The starting design is a 121-residue nanobody (VHH) against nuclear receptor 2C2-associated protein, and it sits on a surface made mostly of loops.

Target sequence: MDNHCRVSSVLQRDVKQFGKQFLFDKNEDTCWNSDQGSSQWITIEFPQNVWVSQIHIQFQGGFSSKACILEGCQKDEEFVKIADFYPEDTNAHQRFTFSEQSVHKLKITFTNSTDLFGRIIVYHLDLHGHK

Starting design: QVQLVESGGGLVQAGGSLRLSCAASGYTVDDLSSGWFRQAPGKEREGVAAMLSIGGYTLYADSVKGRFTISRDKGKNTVYLQMDSLKPEDTATYYCAAWEDRISPSRGAQWGQGTQVTVSS

Structure prediction before any mutation:
């Protein structure tokens, strides 16, 4: 069962070229490309509670975020902040470790896009931990 | 070799209109993303409008949506910014820029010299 993912926006709603599926396809030539806006986000709902402790993410430099908020929740509960993290504005694969949390849903909010129109571009997103 | 020359700035009363032009040379306006950016005294440069080479998609800052229109003329190799219903808050130096897709304007754009727009109350 695949995780259920949602994103805040897709550039001009062109989901075929820039949709959320490209976050997880392990293809370095495809990406999620958000639309313009002051705040962009990704949510992931797991089929069961999982323990998470690390985010692995790859942006397109110039379309990253100076500040990110990680939130999580249990089933039927409100999101609670887990951590802040601060990516470098490069194409590098980056890893951010935080205290292990058991969650049903996660939300990453990109609060300070490095793009002048507020766009976010992500080639790769992966979550590490255990069940 | 890429050159961008802005024109059309000036002093205008609030509620008025201006049309900025950006004549491009050294490339064809369809080949790169083009856009307009502005910087008021004491503020950081901000995006105003863009026309992306991918898909021909347009972007507008929330503060200018419905008032400003970006367009291009391939025959004249020129990008335009039509500015209507101008407000004193629109007073700034306006810059034309060109950049490749997937390279942020802040990292790899070619910039014009800028043209002043002053909107009096």
């Amino acid at each position: 069962m695949d995780n259920h993912c949602r994103v805040s926006s897709v550039l001009q709603r062109d989901v075929k070229q820039f949709g959320k599926q490209f976050l997880f396809d392990k293809n370095e030539d495809t990406c999620w490309n958000s639309d313009q806006g002051s705040s962009q986000w990704i949510t992931i709902e797991f089929p069961q509670n999982v323990w998470v402790s690390q985010i692995h993410i790859q942006f397109q430099g110039g379309f990253s975020s100076k500040a990110c908020i990680l939130e999580g929740c249990q089933k039927d509960e409100e999101f609670v902040k887990i951590a802040d993290f601060y990516p470098e504005d490069t194409n590098a694969h980056q890893r951010f470790t935080f205290s292990e949390q058991s969650v049903h849903k996660l939300k990453i909010t990109f609060t300070n896009s490095t793009d002048l129109f507020g766009r976010i571009i992500v080639y790769h997103l992966d979550l590490h931990g255990h069940k | 070799q890429v050159q961008l020359v802005e024109s059309g700035g000036g002093l205008v009363q609030a509620g008025g209109s201006l049309r900025l032009s950006c004549a491009a040379s050294g490339y064809t306006v369809d080949d790169l993303s083009s856009g307009w950016f502005r910087q008021a005294p004491g503020k950081e440069r901000e995006g105003v409008a863009a026309m992306l080479s991918i898909g021909g998609y347009t972007l507008y800052a929330d503060s200018v949506k419905g008032r400003f229109t970006i367009s291009r003329d391939k025959g004249k190799n020129t990008v335009y910014l039509q500015m209507d219903s101008l407000k004193p808050e629109d007073t700034a130096t306006y810059y034309c820029a060109a950049w490749e897709d997937r390279i942020s304007p802040s990292r790899g754009a070619q910039w014009g010299q800028g043209t002043q727009v002053t909107v009096s109350s």

Residues are numbered sequentially along each chain, not by an antibody scheme. All structures and outcomes here are computed predictions, and none has been checked by experiment.

In CDR2, L52 rests on target L11 and I54 on target F18, while Y57 lies against target L11 and Q12 and hydrogen-bonds to target D14. Binder A50, L59 and framework F37 gather around target F117, with F37 also reaching target L116 and L59 target Q36. Backbone hydrogen bonds join binder T58 to target Q12, binder Y60 to target Q36, and binder R102 to target Q60. Further along CDR3, S104 touches target G62 and F63, and R107 lies over target G61 and G62 and forms a salt bridge with target D89.

Each mutant is built on the best design so far, initially the starting design, and its mutations carry forward only if it improves on that design.

## Mutant 1

The A50->W + L52->Y + I103->T mutant is expected to show weaker binding than the best design so far. Beforehand, A50 meets target F117, L52 meets target L11, and I103 only grazes target F63. The mutant cannot be placed reliably on the target. The new aromatic rings may crowd the CDR2 face, but no single mutation can be blamed.

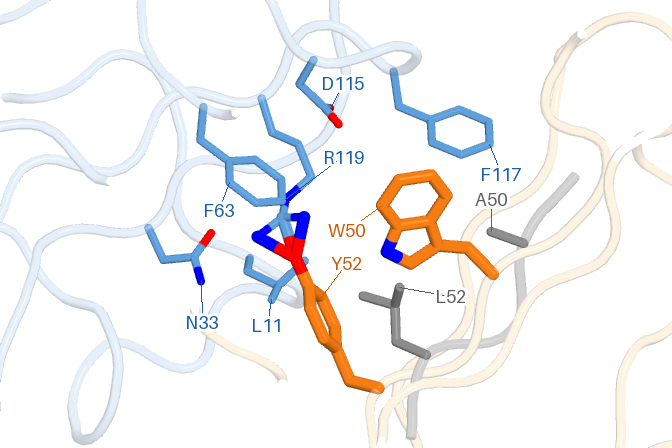
Binder L52->Y + A50->W near target L11, F117 and R119, with old side chains in gray, new ones in orange and target residues in blue. Only one of the repeated predictions is pictured each time, with dashes for its possible hydrogen bonds; the text counts only contacts that most of the models share.

## Mutant 2

In this model, R102->W + R107->Q appears to leave the binder no better or worse at binding the target. W102 keeps the backbone hydrogen bond to target Q60 and adds packing against target F18, C31 and I121. Q107 hydrogen-bonds to target D89 but gives up the salt bridge and the contact with target G61 and G62. Gains and losses may cancel, or both may be small.

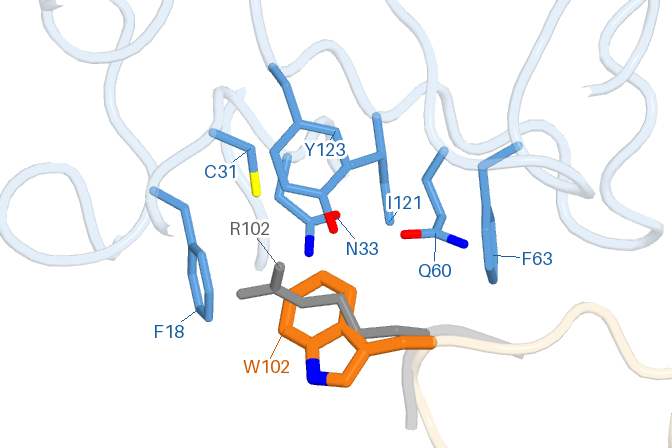
Binder R102->W among target F18, C31, Q60 and I121.

## Mutant 3

With A50->V + L52->Q, predicted target engagement is reduced relative to the best design so far. The original residues touch target F117 and L11 respectively, whereas the mutant has no dependable pose. A polar amide is plausibly a poor partner for target L11, though the branched valine could also contribute.

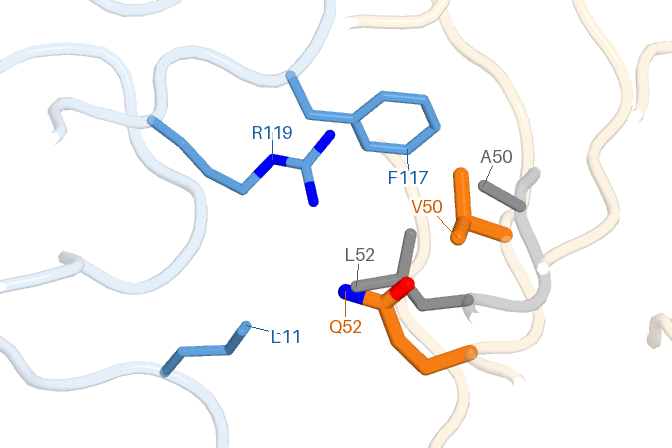
Binder L52->Q + A50->V beside target L11, F117 and R119.

## Mutant 4

Swap in I54->E and the binder is predicted to bind much like the best design so far. Isoleucine leans on target F18, while glutamate finds no lasting partner. That hydrophobic contact therefore seems to contribute little.

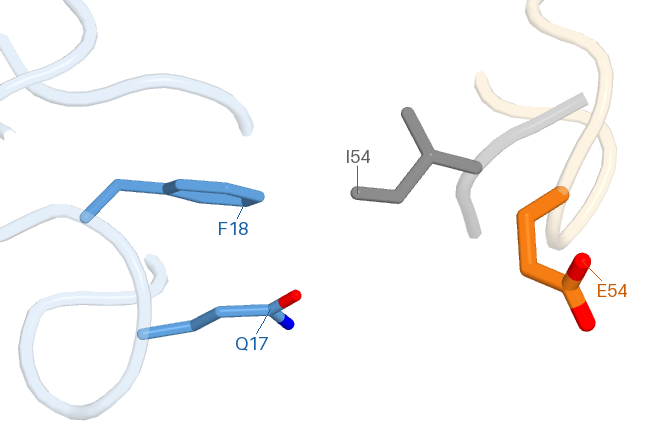
Binder I54->E next to target Q17 and F18.

## Mutant 5

The computed effect of Y57->R + L59->V on binding, judged against the best design so far, is a reduction. Y57 spans target L11, Q12 and D14, and L59 bridges target Q36 and F117. With both replaced, the binder's placement becomes uncertain. Arginine could in principle pair with target D14, but it lacks the aromatic ring, and valine has less reach than leucine.

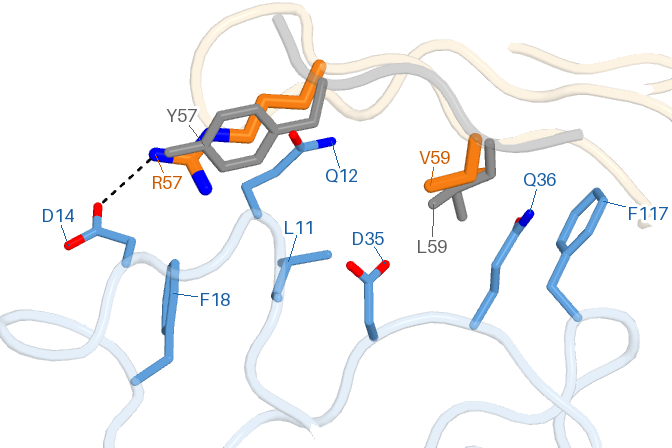
Binder L59->V + Y57->R with target L11, Q12, D14, Q36 and F117.

## Mutant 6

Versus the best design so far, the A50->L mutant is predicted to be about as good a binder. Leucine contacts target F117 as alanine does, but its neighbours adjust. Binder Y57 gains target F18, while F37 loses target F117, L52 loses target L11 and L59 loses target Q36. Position 50 seems to accept extra bulk, here without net benefit.

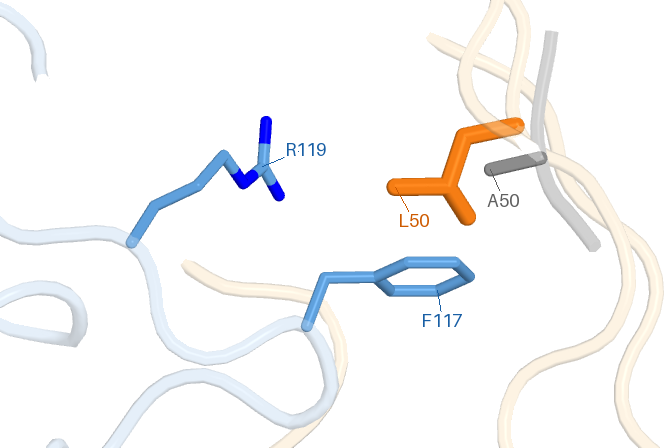
Binder A50->L beside target F117 and R119.

## Mutant 7

The L52->F + Y57->R mutant is expected to bind more weakly than the best design so far. Both original side chains rest on target L11, and Y57 also engages target Q12 and D14. No trustworthy pose emerges after the swap, which suggests that this patch is sensitive to the shape of the side chains covering it.

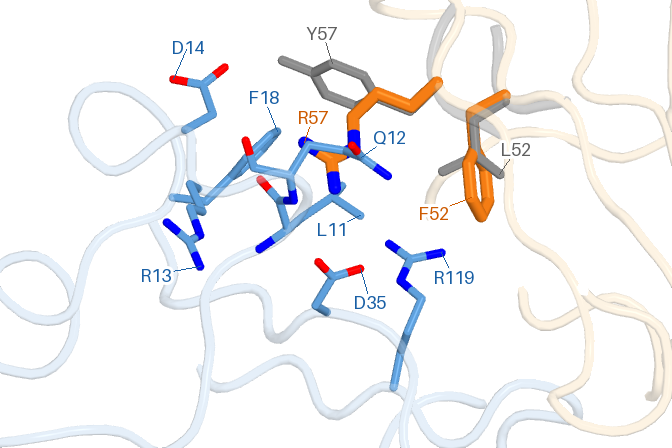
Binder Y57->R + L52->F, laid onto the earlier design's pose, near target L11, Q12 and D14.

## Mutant 8

In this model, I54->E + Y57->K + R107->E appears to leave the binder worse at binding the target. Its placement is unresolved, so new contacts cannot be read. I54->E is neutral alone, which points toward the other mutations. Lysine removes the ring that covers target L11 and Q12, and E107 puts a negative charge where arginine paired with the acidic target D89.

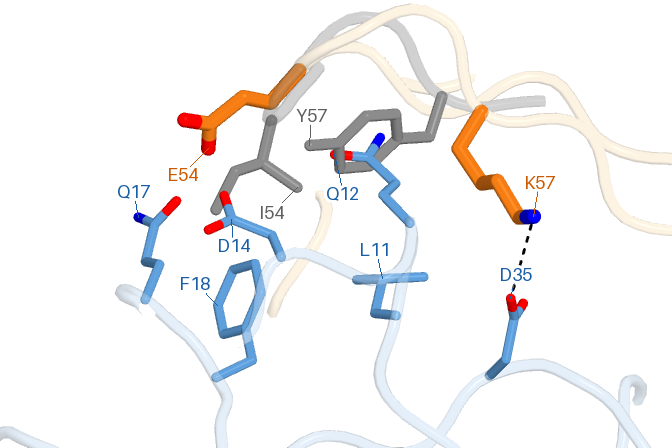
Binder Y57->K + I54->E near target L11, Q12, D14 and F18.

## Mutant 9

With R107->L, modelled target engagement is comparable to that of the best design so far. Leucine still covers target G61 and G62 but cannot make arginine's salt bridge or hydrogen bond to target D89. Elsewhere, binder G47 gains a backbone-to-backbone hydrogen bond with target L116, and L59 loses target Q36. The salt bridge appears dispensable.

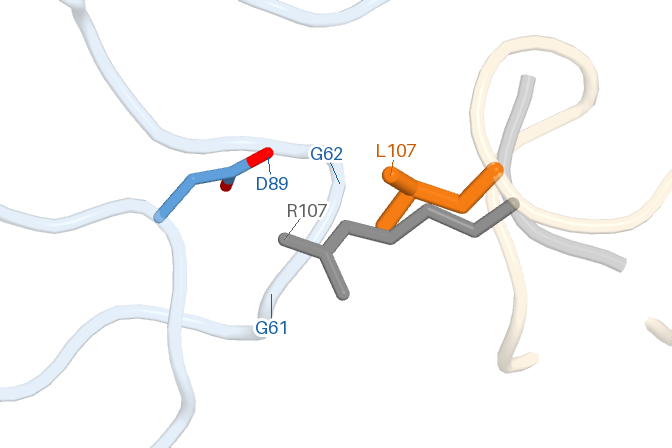
Binder R107->L with target G61, G62 and D89.

## Mutant 10

Swap in G55->K and the design ends up a stronger predicted binder than the best so far. Glycine has no stable contact, whereas lysine forms a salt bridge with target D14 and a hydrogen bond to target Q17. Binder Y57 also settles against target D14. The long, positive side chain probably helps by reaching polar partners that glycine cannot. K55 is carried forward.

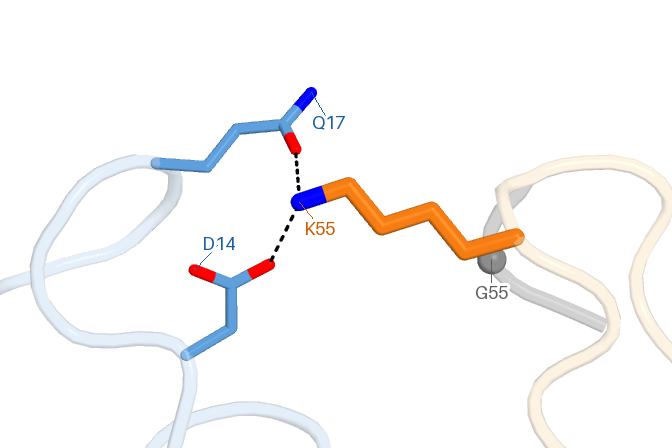
Binder G55->K beside target D14 and Q17.

## Mutant 11

The predicted effect of Y57->I + T58->S + R107->K on binding, judged against the best design so far, is a reduction. I57 retains target L11 and Q12 and adds F18, but loses tyrosine's packing and hydrogen bond with target D14. S58 only brushes target Q12, without the earlier backbone hydrogen bond, and binder L52 leaves target L11. K107 merely rests against target D89. Since position 107 tolerates leucine, the loosened CDR2 is the likelier cause.

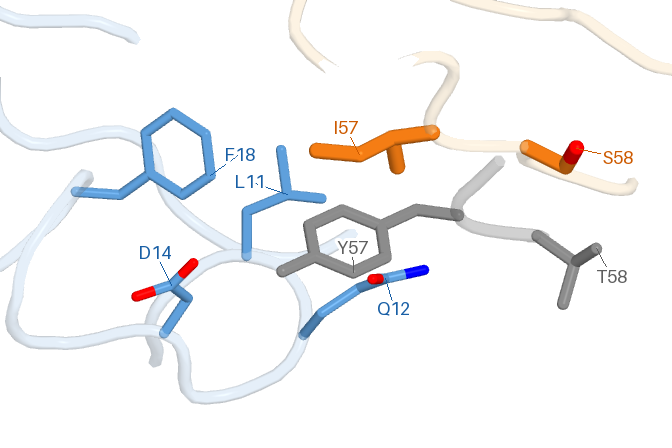
Binder Y57->I + T58->S near target L11, Q12, D14 and F18.

## Mutant 12

Versus the best design so far, the S34->T + A50->F + R102->W mutant is predicted to be the stronger binder. W102 keeps the backbone bond to target Q60 and trades arginine's hydrogen bond to target Y123 for packing against target C31, Q60 and I121. F50 takes over alanine's contact with target F117, and position 34 makes no steady contact either way. Binder F37 loses target F117, and S104 loses target F63 and a hydrogen bond to the target G62 backbone.

The new rings may bury more nonpolar surface, but their shares cannot be separated, and R102->W gave no gain alongside R107->Q. All three mutations are kept.

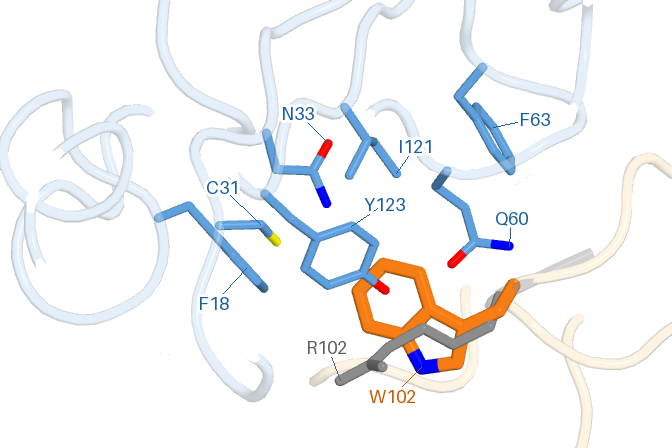
Binder R102->W with target C31, Q60, I121 and Y123.

## Mutant 13

The L52->F + K55->G mutant is expected to show far weaker binding than the best design so far. It has no reliable pose. Returning to glycine removes the lysine's links to target D14 and Q17, undoing an earlier gain, and phenylalanine may fit against target L11 less well than leucine does.

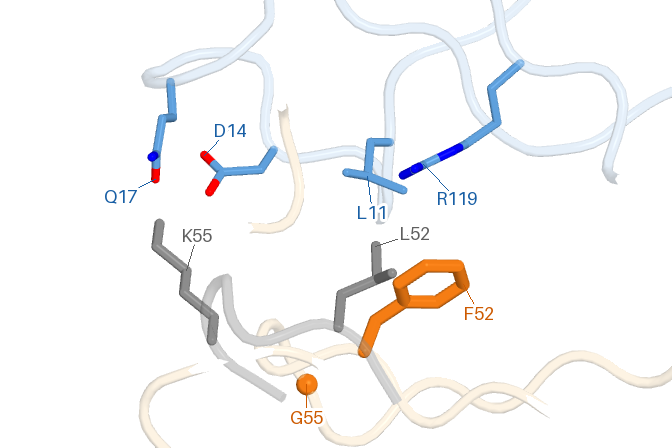
Binder L52->F + K55->G near target L11, D14 and Q17.

## Mutant 14

In this model, S106->G + A109->G appears to leave the binder better at binding the target. Neither position holds a steady contact before or after, but binder P105 now meets target F63 and binder A61 meets target F117. The glycines may let CDR3 adopt a better-fitting backbone shape, although the contacts do not establish this. Both are carried forward.

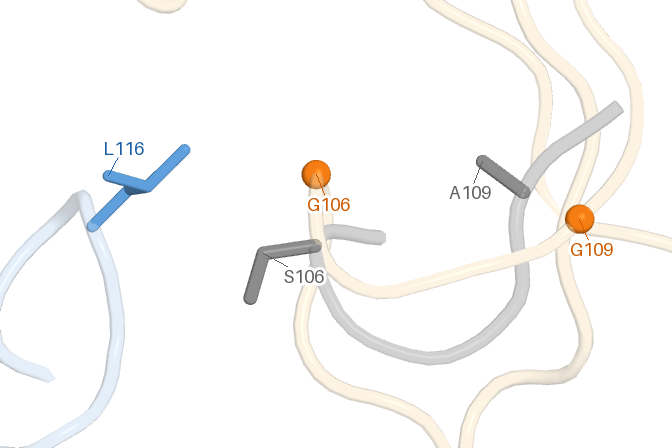
Binder S106->G + A109->G with target L116.

## Mutant 15

With L59->T + S104->D, predicted target engagement is greatly reduced relative to the best design so far. Beforehand, L59 lies against target Q36 and F117, and S104 sits on target G62, hydrogen-bonding to its backbone and to target D115. The mutant cannot be positioned with confidence. Threonine offers less nonpolar surface, and aspartate may be repelled by target D115.

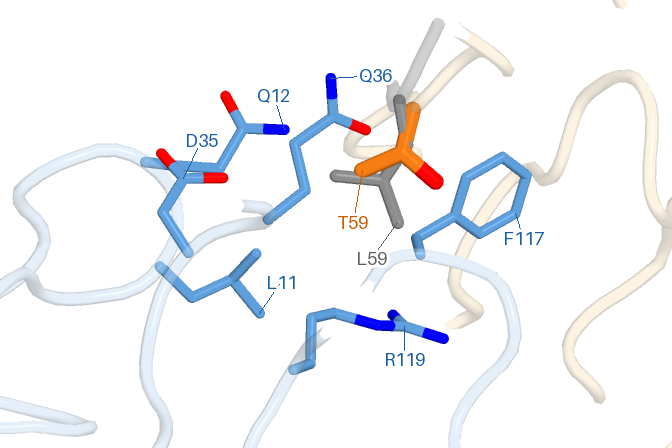
Binder L59->T among target Q36, F117 and R119.

## Mutant 16

Swap in S33->A + E100->D and the design is computed to bind more strongly than the best so far. Neither position has a lasting target contact in either form, so the contacts do not explain the gain. An effect on the binder's own loops is possible. Both mutations are kept.

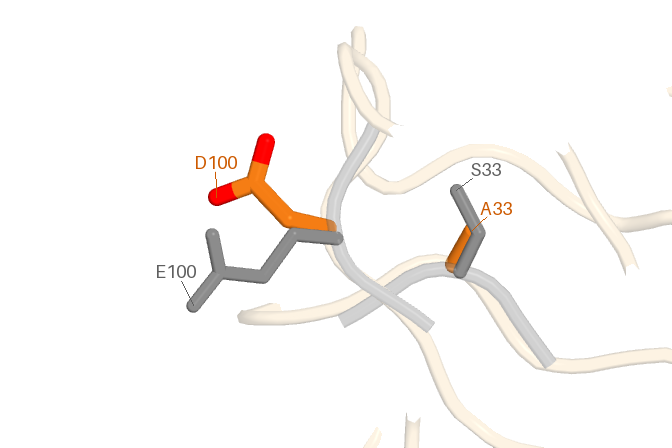
Binder S33->A + E100->D, with no target residue close enough to be drawn.

## Mutant 17

The modelled effect of Y57->L + L59->F on binding, judged against the best design so far, is a large reduction. Y57 covers target L11, Q12 and D14, and L59 by now touches target Q36, F117 and R119. The mutant yields no convincing pose. Hydrophobicity alone seems insufficient: leucine cannot hydrogen-bond to target D14 as tyrosine does, and a ring may fit poorly at position 59.

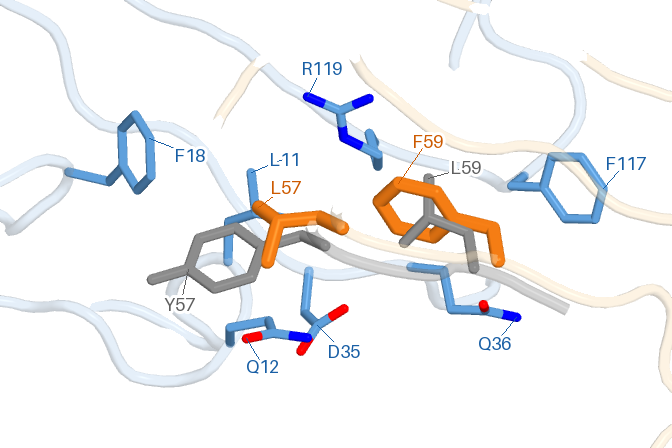
Binder L59->F + Y57->L near target L11, Q12, Q36 and F117.

## Mutant 18

Versus the best design so far, the K55->N + Y57->A + S104->T mutant is predicted to be a much weaker binder. N55 hydrogen-bonds to target D14 but lacks the salt bridge and the link to target Q17. A57 keeps only target L11, and T104 all but loses target G62. Binder F50 gains target L116, but T58 loses its backbone bond to target Q12. The thinner coverage of target Q12 and D14 probably accounts for much of the drop.

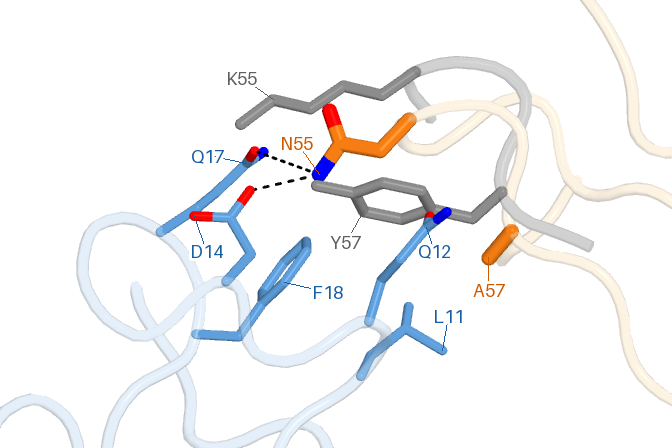
Binder Y57->A + K55->N with target L11, Q12, D14 and Q17.

## The final design

The overall best is mutant 16, which carries S33->A + S34->T + A50->F + G55->K + E100->D + R102->W + S106->G + A109->G. It is predicted to bind far better than the starting design, and its interface is modelled with confidence.

Final design: QVQLVESGGGLVQAGGSLRLSCAASGYTVDDLATGWFRQAPGKEREGVAFMLSIKGYTLYADSVKGRFTISRDKGKNTVYLQMDSLKPEDTATYYCAAWDDWISPGRGGQWGQGTQVTVSS

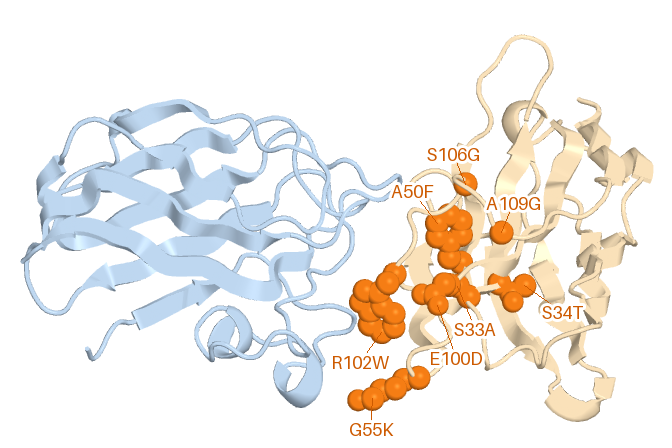
The whole final complex, with the target in pale blue, the binder in pale orange and side chains that differ from the start as orange spheres.

## What this target wants

The predictions favor a CDR2 that covers target L11, Q12 and D14 with both packing and polar bonds. Lysine at binder position 55, reaching target D14 and Q17, is the only gain traced to a single mutation. Around it, they favor L52 on target L11, Y57 with its ring and its hydrogen bond to target D14, and L59 between target Q36 and F117, supported by backbone bonds from binder T58 and Y60. Every mutant that changes position 52, 57 or 59 fares worse, though always with other mutations present.

Aromatic residues at binder position 50, against target F117, and 102, against target Q60 and I121, are favored as part of a combination with T34. In CDR3, the predictions favor a small, uncharged S104 against target G62, and glycines at 106 and 109 with P105 on target F63. Binder A33 and D100 help as a pair for reasons that remain unclear.

Binder positions 54 and 107 look more forgiving, accepting glutamate and leucine respectively. The predictions argue against removing the lysine at 55 or the tyrosine at 57, exchanging the leucines at 52 and 59 for polar or aromatic residues and, more tentatively, placing acidic side chains near target D89 or D115.